# An antibody Fv against a GNAT family N-acetyltransferase

The binder covers a largely helical surface on a GNAT family N-acetyltransferase from Pseudomonadota. Nonpolar and charged side chains share this patch, and a loop lies along its edge.

Target sequence: MTIGVRPATDADRPVLRALFLHARRVTFDWLPAEQFHPGDFDAQTRGERILVAEDEAGAVTGFVSVWEPDAFIHHLFVAQERQREGIGHALLCAAGWPREPLRLKCLVRNERALAFYRAHGFAEAGRGSTDDGEYVLLESGHV

Starting Fv: VH: EVQLVESGGNLVQPGGSLRLSCEVSGFTLRSNLDSWVRQAPGQGLEWLSIIITPSFKLYAESVKDRFTISRPDSKNTLYLQMNSLRAEDTGTYFCARYEWTRKFYRDVWGQGTTVTVSS VL: DIQMTQSPSSLSASVGDRVTITCQASQDIISDLNWYQQKPGKAPKLLIYGASDLGTGVSSKFSGSGSGTHFTLTISSLQPEDIATYYCQQNFDLSLSFGGGTKVEIK

The predicted pose of the binder on its target:
């Protein structure tokens, strides 16, 4: 099945805010749910390129936000709990993988995301800590 | 020409269950957000739930864990499963469908179905 | 979640009067605010979306303004067909909460 990926529009923002809030509360279940707020999406994606995935019926199923100056994937979230590899893969491709090298930070405790990126050839390039926990800096190969 | 018609409203006892349906006709292929909104007699509108995808749904705190919204593959029928009903759930229940375009935001509402919860 | 406080809860005005209704959000919702009109026994009808944009087929006697946390709906010249209850609704994050409503009547 073909997964449509397109640039986000202002009309998408309500659903993207809801998705970002919901997905982070579910994904980062070791963090207090109340530290995640509806306005976080706007604040954390300011100035970034945002692409949305949609199904055949046009429902938004995920998004990726990229800080283009650094080729840095700031966020990649998929709405479906089972996480179809196809949706995440389509978003990653639209962001430039594998042709363009990409970078991101992934919390060490986010095991599902680590497995996803490693399966796509991302390798550890460093580590650090935030108030949310330890993270791994991941980088994809160069073309 | 898009119409939404709710059904399934009834008289039920506290603690009971009820399933509401919303049939959509005349609708085209666009993906839409669907929601349930209720109105107690003489009271204001209360948003209850919205469905974005089968796995992405939101609920008002007042009905979280008691109500379940669903929309089968066809997208022509929306359901609200209501469990553990209470007297305060009495009211008229509306379904609504929202359309998203680049410049246009509009909605279509049904006429409502009445639920009465009393002993 | 996001709470919407609407005032007044009711008002009476004369035919031809300018009527203003206010709505306040518990947090910044930018301009993601809708206004609805509901007549007795009917479903709500969208009047204003995006705080200030007229819905399809809606009279320009209705206007909306505001951003952030404070919003207003204005009826420039009240007529008998405008007797209804008016609701604000936020759609900032799809939790779609409504204000308590303002019942508008004619003296």
């Amino acid at each position: 099945m073909t997964i449509g990926v397109r640039p986000a529009t202002d009309a998408d923002r309500p659903v993207l805010r809801a998705l970002f809030l919901h997905a982070r509360r579910v994904t980062f279940d070791w963090l207090p749910a109340e530290q995640f707020h509806p306005g976080d999406f706007d604040a954390q994606t300011r100035g970034e390129r945002i692409l949305v995935a949609e199904d055949e019926a046009g429902a938004v199923t995920g998004f990726v936000s990229v800080w283009e100056p650094d080729a840095f994937i700031h966020h990649l979230f998929v709405a479906q709990e089972r996480q179809r590899e196809g949706i995440g893969h389509a978003l990653l491709c639209a962001a430039g993988w594998p042709r363009e090298p990409l970078r991101l930070k992934c919390l060490v405790r986010n095991e599902r995301a680590l497995a996803f990126y490693r399966a796509h050839g991302f390798a550890e390039a460093g580590r650090g800590s935030t108030d949310d926990g330890e993270y791994v800096l991941l980088e994809s190969g160069h073309v | 020409e898009v119409q939404l018609v709710e059904s399934g409203g009834n008289l039920v006892q506290p603690g009971g269950s009820l399933r509401l349906s919303c049939e959509v006709s005349g609708f085209t292929l666009r993906s839409n957000l669907d929601s349930w909104v209720r109105q107690a007699p003489g009271q204001g509108l209360e948003w209850l739930s919205i469905i974005i995808t089968p796995s992405f749904k939101l609920y008002a705190e007042s009905v979280k864990d008691r109500f379940t919204i669903s929309r089968p593959d066809s997208k022509n029928t929306l359901y609200l499963q209501m469990n553990s009903l209470r007297a305060e759930d009495t009211g008229t229940y509306f379904c609504a469908r929202y359309e998203w375009t680049r410049k246009f935001y509009r909605d279509v509402w049904g006429q409502g179905t009445t639920v009465t919860v009393s002993s | 979640d996001i709470q919407m406080t609407q005032s007044p809860s009711s008002l009476s005005a004369s035919v031809g009067d300018r009527v203003t209704i206010t709505c306040q959000a518990s947090q910044d919702i930018i301009s993601d605010l809708n206004w609805y009109q509901q007549k007795p026994g009917k479903a709500p009808k969208l009047l204003i979306y995006g705080a200030s944009d007229l819905g399809t087929g809606v009279s320009s006697k209705f206007s909306g303004s505001g951003s952030g946390t404070h919003f207003t709906l204005t009826i420039s010249s009240l007529q008998p067909e405008d007797i209804a209850t008016y609701y604000c609704q936020q759609n900032f994050d799809l939790s779609l909460s409504f204000g308590g409503g303002t019942k508008v009547e004619i003296k």

HC and LC mark the binder's heavy and light chains, and numbering is sequential along each chain. All structures and binding changes here are computed predictions, with nothing measured in the lab. Each round makes one or more swaps in the current lead, meaning the best design so far.

## CDR-L3 and CDR-H2 on the target helices

Round 1 tries LC F92->Q in CDR-L3. The phenylalanine rests against target R17, P38 and G39, and its backbone hydrogen-bonds to R17. The mutant is expected to bind less avidly than the current lead, which is the starting design. It has no reliable modelled pose, so its contacts are unknown, but glutamine plausibly lacks the ring's packing surface.

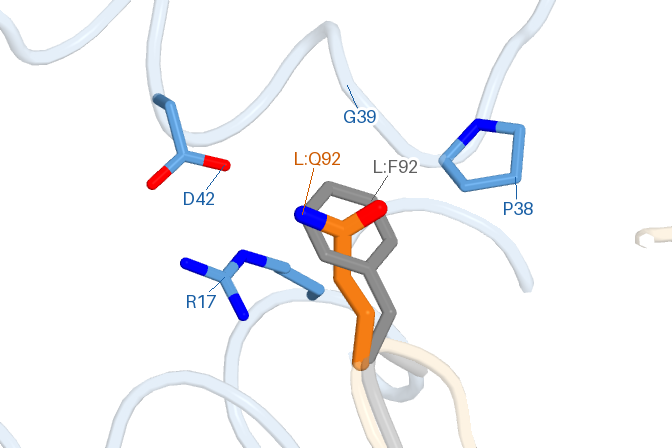
LC F92->Q laid onto the earlier pose near target R17, P38 and G39, with the old side chain gray, the new one orange and target residues blue. Dashes in these pictures mark polar contacts in a single prediction; only those that persist from model to model count as bonds in the text.

Round 2 combines HC F56->M + LC F92->R. HC F56, in CDR-H2, lies against target A18, L19 and H22, while LC F92 covers target R17, P38 and G39. Carrying both swaps, the binder is predicted to bind worse than the current lead. Its placement is uncertain. An arginine beside target R17 could be repelled, but neither swap can be blamed separately.

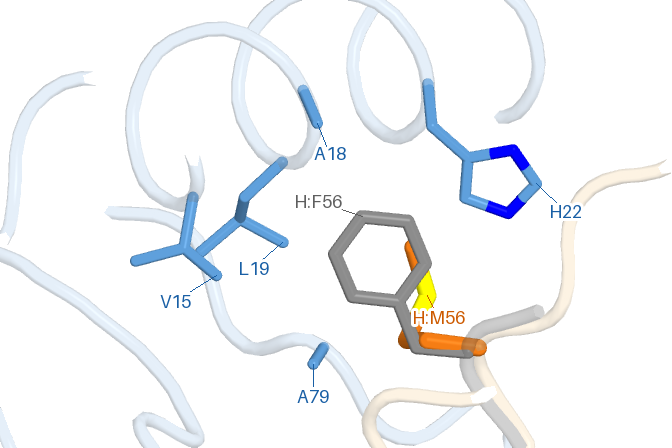
HC F56->M laid onto the earlier pose near target A18, L19 and H22.

Round 3 tries LC F92->W, enlarging the ring that meets target R17, P38 and G39. Modelling suggests that the binder loses affinity. No dependable pose emerges, so crowding by the larger indole is only a guess.

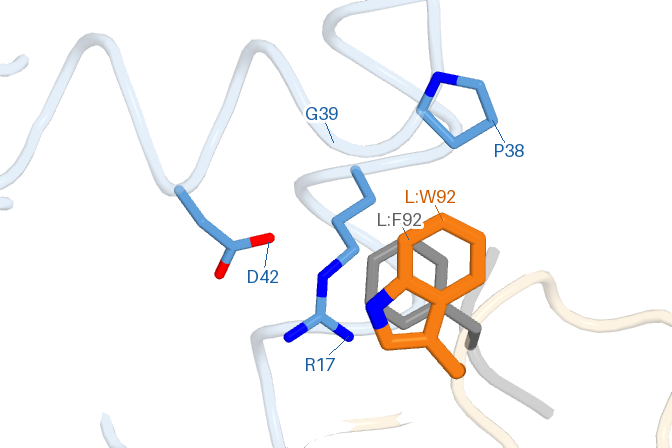
LC F92->W beside target R17, P38, G39 and D42.

Round 4 tries LC F92->Y, adding a hydroxyl to the same ring. Think of this as a predicted downgrade to binding, which leaves the starting design as the current lead. The pose is again uncertain, and no contacts are available to explain the loss.

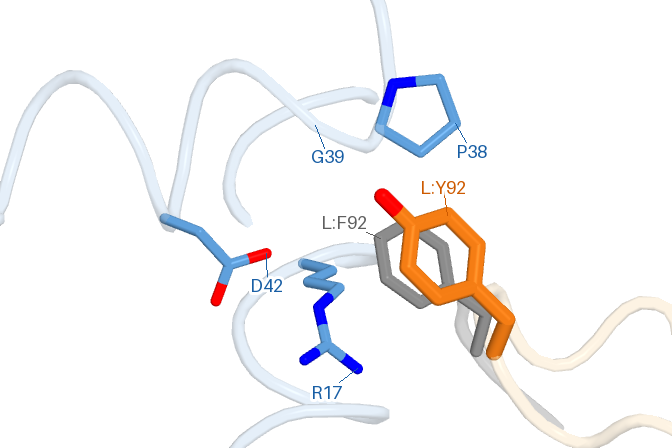
LC F92->Y beside target R17, P38, G39 and D42.

Round 5 tries HC F56->L, replacing the ring on target A18, L19 and H22. The predicted call is greatly enhanced binding, and this variant becomes the current lead. Leucine meets the same three residues, although HC I52 loses its contact with target V15. A smaller, branched hydrophobe probably fits this helix surface better than a flat ring.

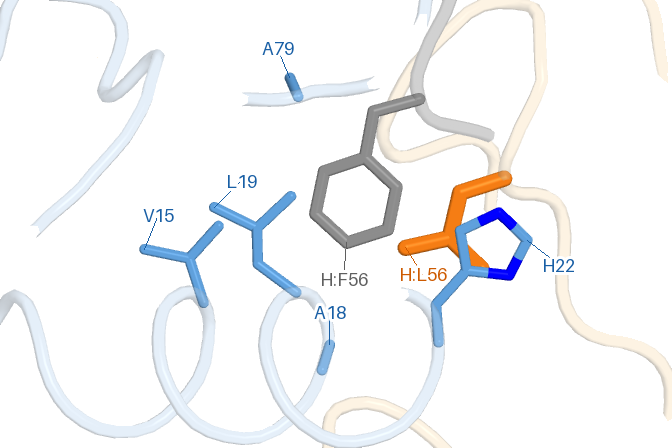
HC F56->L with target V15, A18, L19 and H22.

Round 6 tries LC N91->Y in CDR-L3, where asparagine only grazes target P14. The mutant is expected to bind more avidly than the current lead, and the swap is kept. Tyrosine settles against P14, likely because aromatic faces pair well with proline rings. A backbone hydrogen bond between HC S31 and target A57, seen in the starting design, also reappears.

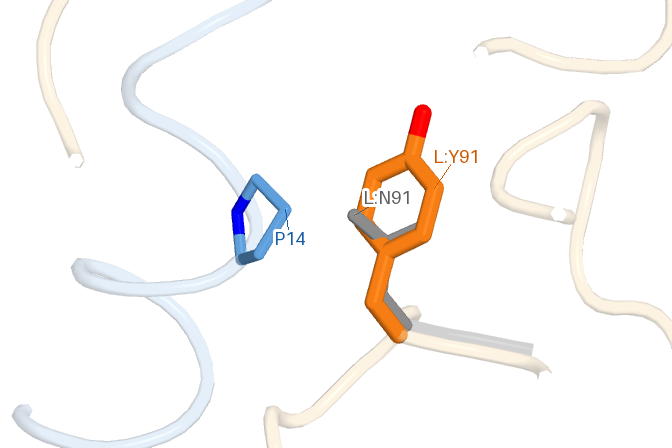
LC N91->Y beside target P14.

Round 7 tries LC Y91->Q, putting an amide in place of the ring on target P14. With glutamine, the binder is predicted to bind far worse than the current lead, so tyrosine stays. Glutamine hardly reaches P14, and the bond from HC S31 to target A57 disappears, though HC L33 gains contact with target V15. Both amides tried here trail tyrosine, which suggests that ring packing matters.

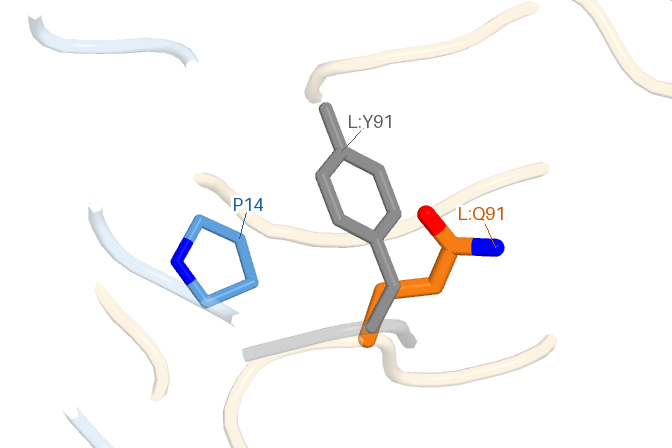
LC Y91->Q beside target P14.

Round 8 combines HC S55->T + HC L56->S. The serine hydrogen-bonds to target E81, and the leucine covers target A18, L19 and H22. Modelling points to lower affinity, and the pair is dropped.

HC T55 keeps the bond to target E81, leans on that residue and adds a backbone hydrogen bond to target H22, but HC S56 merely brushes target L19 and H22. Elsewhere, LC L94 gains contact with target A18, and HC R30 comes close to the like charge of target R6. Lost leucine packing is a likely cost, though the swaps are not tested separately.

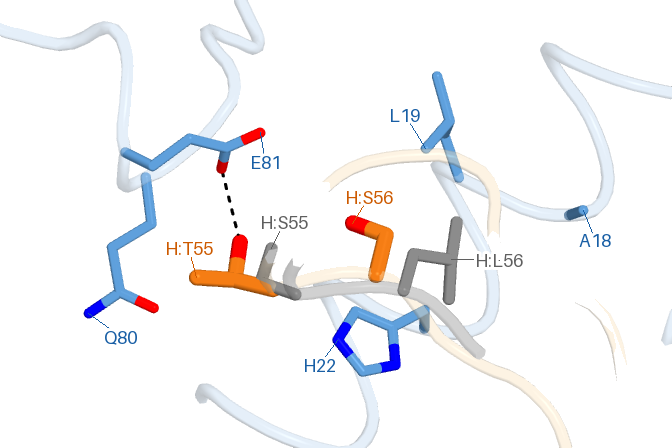
HC S55->T + HC L56->S with target A18, L19, H22 and E81.

## CDR-H1, CDR-L1 and their neighbouring loops

Round 9 tries HC D34->M at a CDR-H1 position with no consistent target contact. Think of it as neutral for predicted binding, and it is not carried forward. Methionine makes no lasting contact either, which may be why removing the charge matters little.

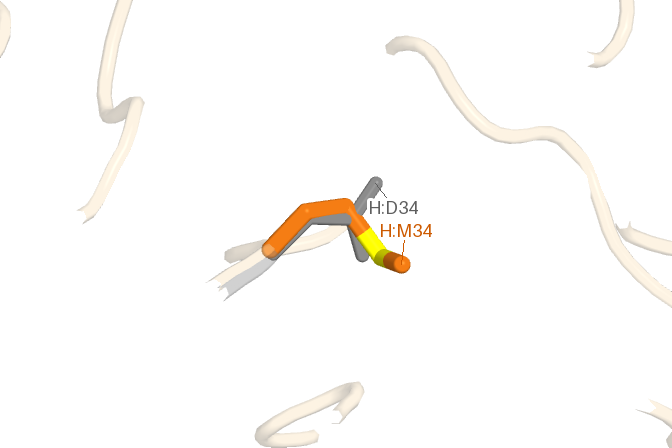
HC D34->M, with no target residue close enough to draw.

Round 10 combines LC I30->V + LC F92->Y. The isoleucine skims target R17 and D42, and the phenylalanine sits on target R17, P38 and G39. The predicted call is essentially unchanged binding, so the current lead stays.

LC V30 only skims target R17. LC Y92 keeps the backbone bond to R17 and the packing on R17 and P38, and trades the G39 contact for a hydrogen bond to target D42. Tyrosine fares differently than in round 4, perhaps because of the valine or the swaps kept since then.

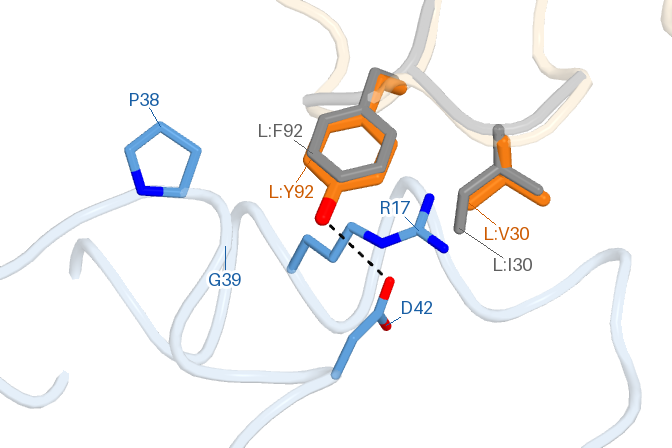
LC I30->V + LC F92->Y with target R17, P38, G39 and D42.

Round 11 combines HC S31->N + LC D32->Y. The serine shares a backbone hydrogen bond with target A57 and lies against target G58 and A59, while the aspartate forms a salt bridge with target R17. The double mutant is expected to bind more avidly than the current lead and takes its place.

HC N31 makes only glancing contacts, with target R6, E54 and A57 to A59. LC Y32 lies against target P14 and R17 and hydrogen-bonds to the backbone of target D10. HC L33 also gains packing on target V15, as does HC R102 on target T9. The new contacts may outweigh the lost salt bridge and loop bond, but the gain belongs to the pair of swaps.

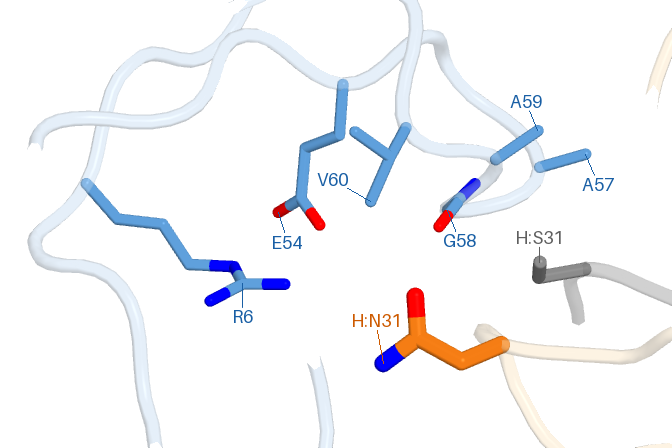
HC S31->N with target R6, E54, A57, G58 and A59.

Round 12 tries HC L56->Y, back at the CDR-H2 contact with target A18, L19 and H22. Carrying tyrosine, the binder is predicted to bind worse than the current lead, so leucine stays. The ring meets A18 and H22 but misses L19, and HC L33 comes off target V15. As with phenylalanine, an aromatic ring seems to match this surface less well.

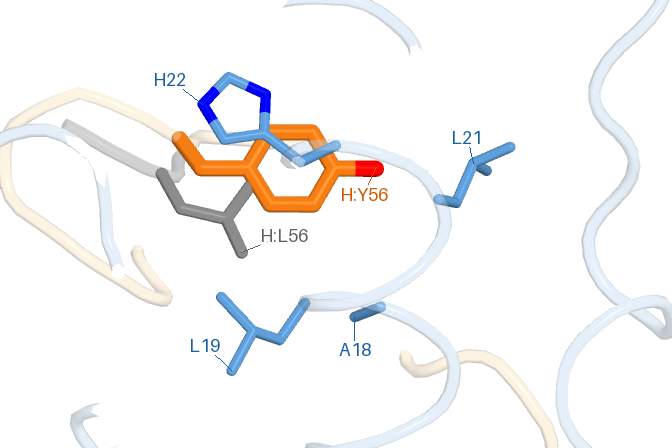
HC L56->Y with target A18, L19, L21 and H22.

Round 13 tries HC N32->K in CDR-H1, where asparagine lightly touches target A57. Modelling suggests that the binder retains about the same affinity, and the swap is not kept. Lysine is just as peripheral. HC R30 gains hydrogen bonds to the backbone of target D55 and E56, with no evident benefit.

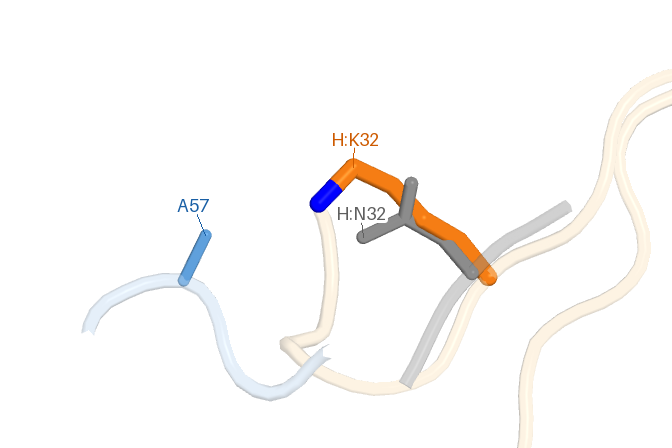
HC N32->K beside target A57.

Round 14 combines HC L33->V + LC I30->P. The leucine rests on target V15, and the isoleucine grazes target R17 and D42. Think of the pair as a predicted downgrade to binding, and the current lead stands. Neither new residue holds a target contact, and LC F92 loses its packing on target P38. Valine may be too short and proline may reshape CDR-L1, but their effects cannot be separated.

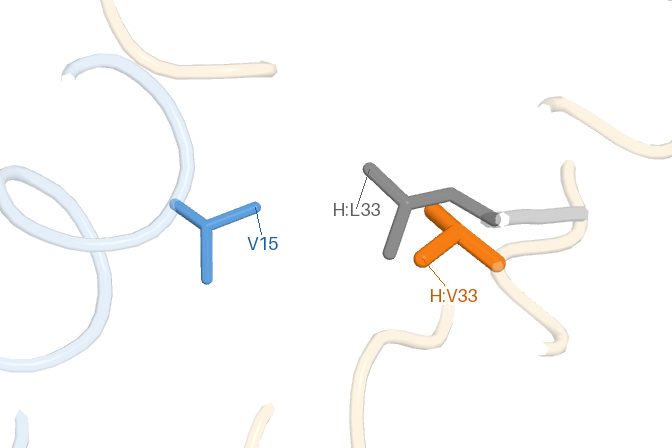
HC L33->V beside target V15.

## The interface as a whole

The best design comes from round 11 and carries HC S31->N + HC F56->L + LC D32->Y + LC N91->Y. It is predicted to bind far better than the start, with a confidently modelled interface.

Final Fv: VH: EVQLVESGGNLVQPGGSLRLSCEVSGFTLRNNLDSWVRQAPGQGLEWLSIIITPSLKLYAESVKDRFTISRPDSKNTLYLQMNSLRAEDTGTYFCARYEWTRKFYRDVWGQGTTVTVSS VL: DIQMTQSPSSLSASVGDRVTITCQASQDIISYLNWYQQKPGKAPKLLIYGASDLGTGVSSKFSGSGSGTHFTLTISSLQPEDIATYYCQQYFDLSLSFGGGTKVEIK

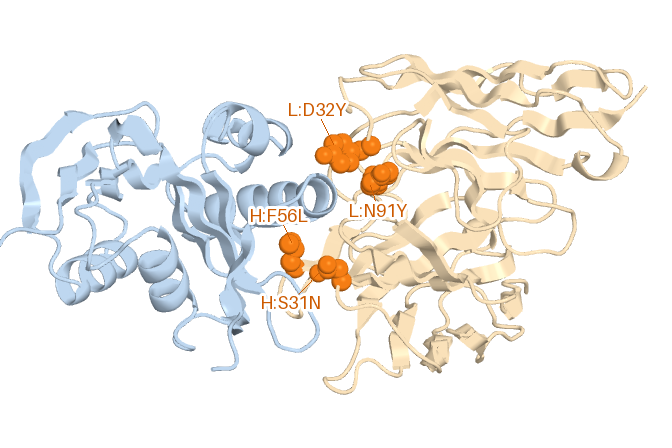
The final complex, with the target pale blue, the binder pale orange and side chains that differ from the start as orange spheres.

The predictions favor close packing along the target helix that carries P14 to H22. The clearest preferences are a branched, medium-sized hydrophobe, HC L56, on target A18, L19 and H22, and an aromatic ring, LC Y91, on target P14. LC Y32 is favored together with HC N31. Phenylalanine is the safest choice at LC 92, over target R17, P38 and G39, although tyrosine is tolerated in one combination.

In the model, HC L33, HC W100 and LC L94 add nonpolar contact with target V15. Polar links join HC R30 to target E54, HC W100 to target D12, and HC T53 and S55 to target E81. None of these positions is tested alone.

The predictions argue against aromatic rings at HC 56, amides at LC 91, and glutamine or tryptophan at LC 92. Evidence from paired swaps also cautions against serine at HC 56, arginine at LC 92, a shorter side chain at HC 33 and proline at LC 30. The swaps tried at HC 32 and HC 34, which scarcely reach the target, offer no predicted gain.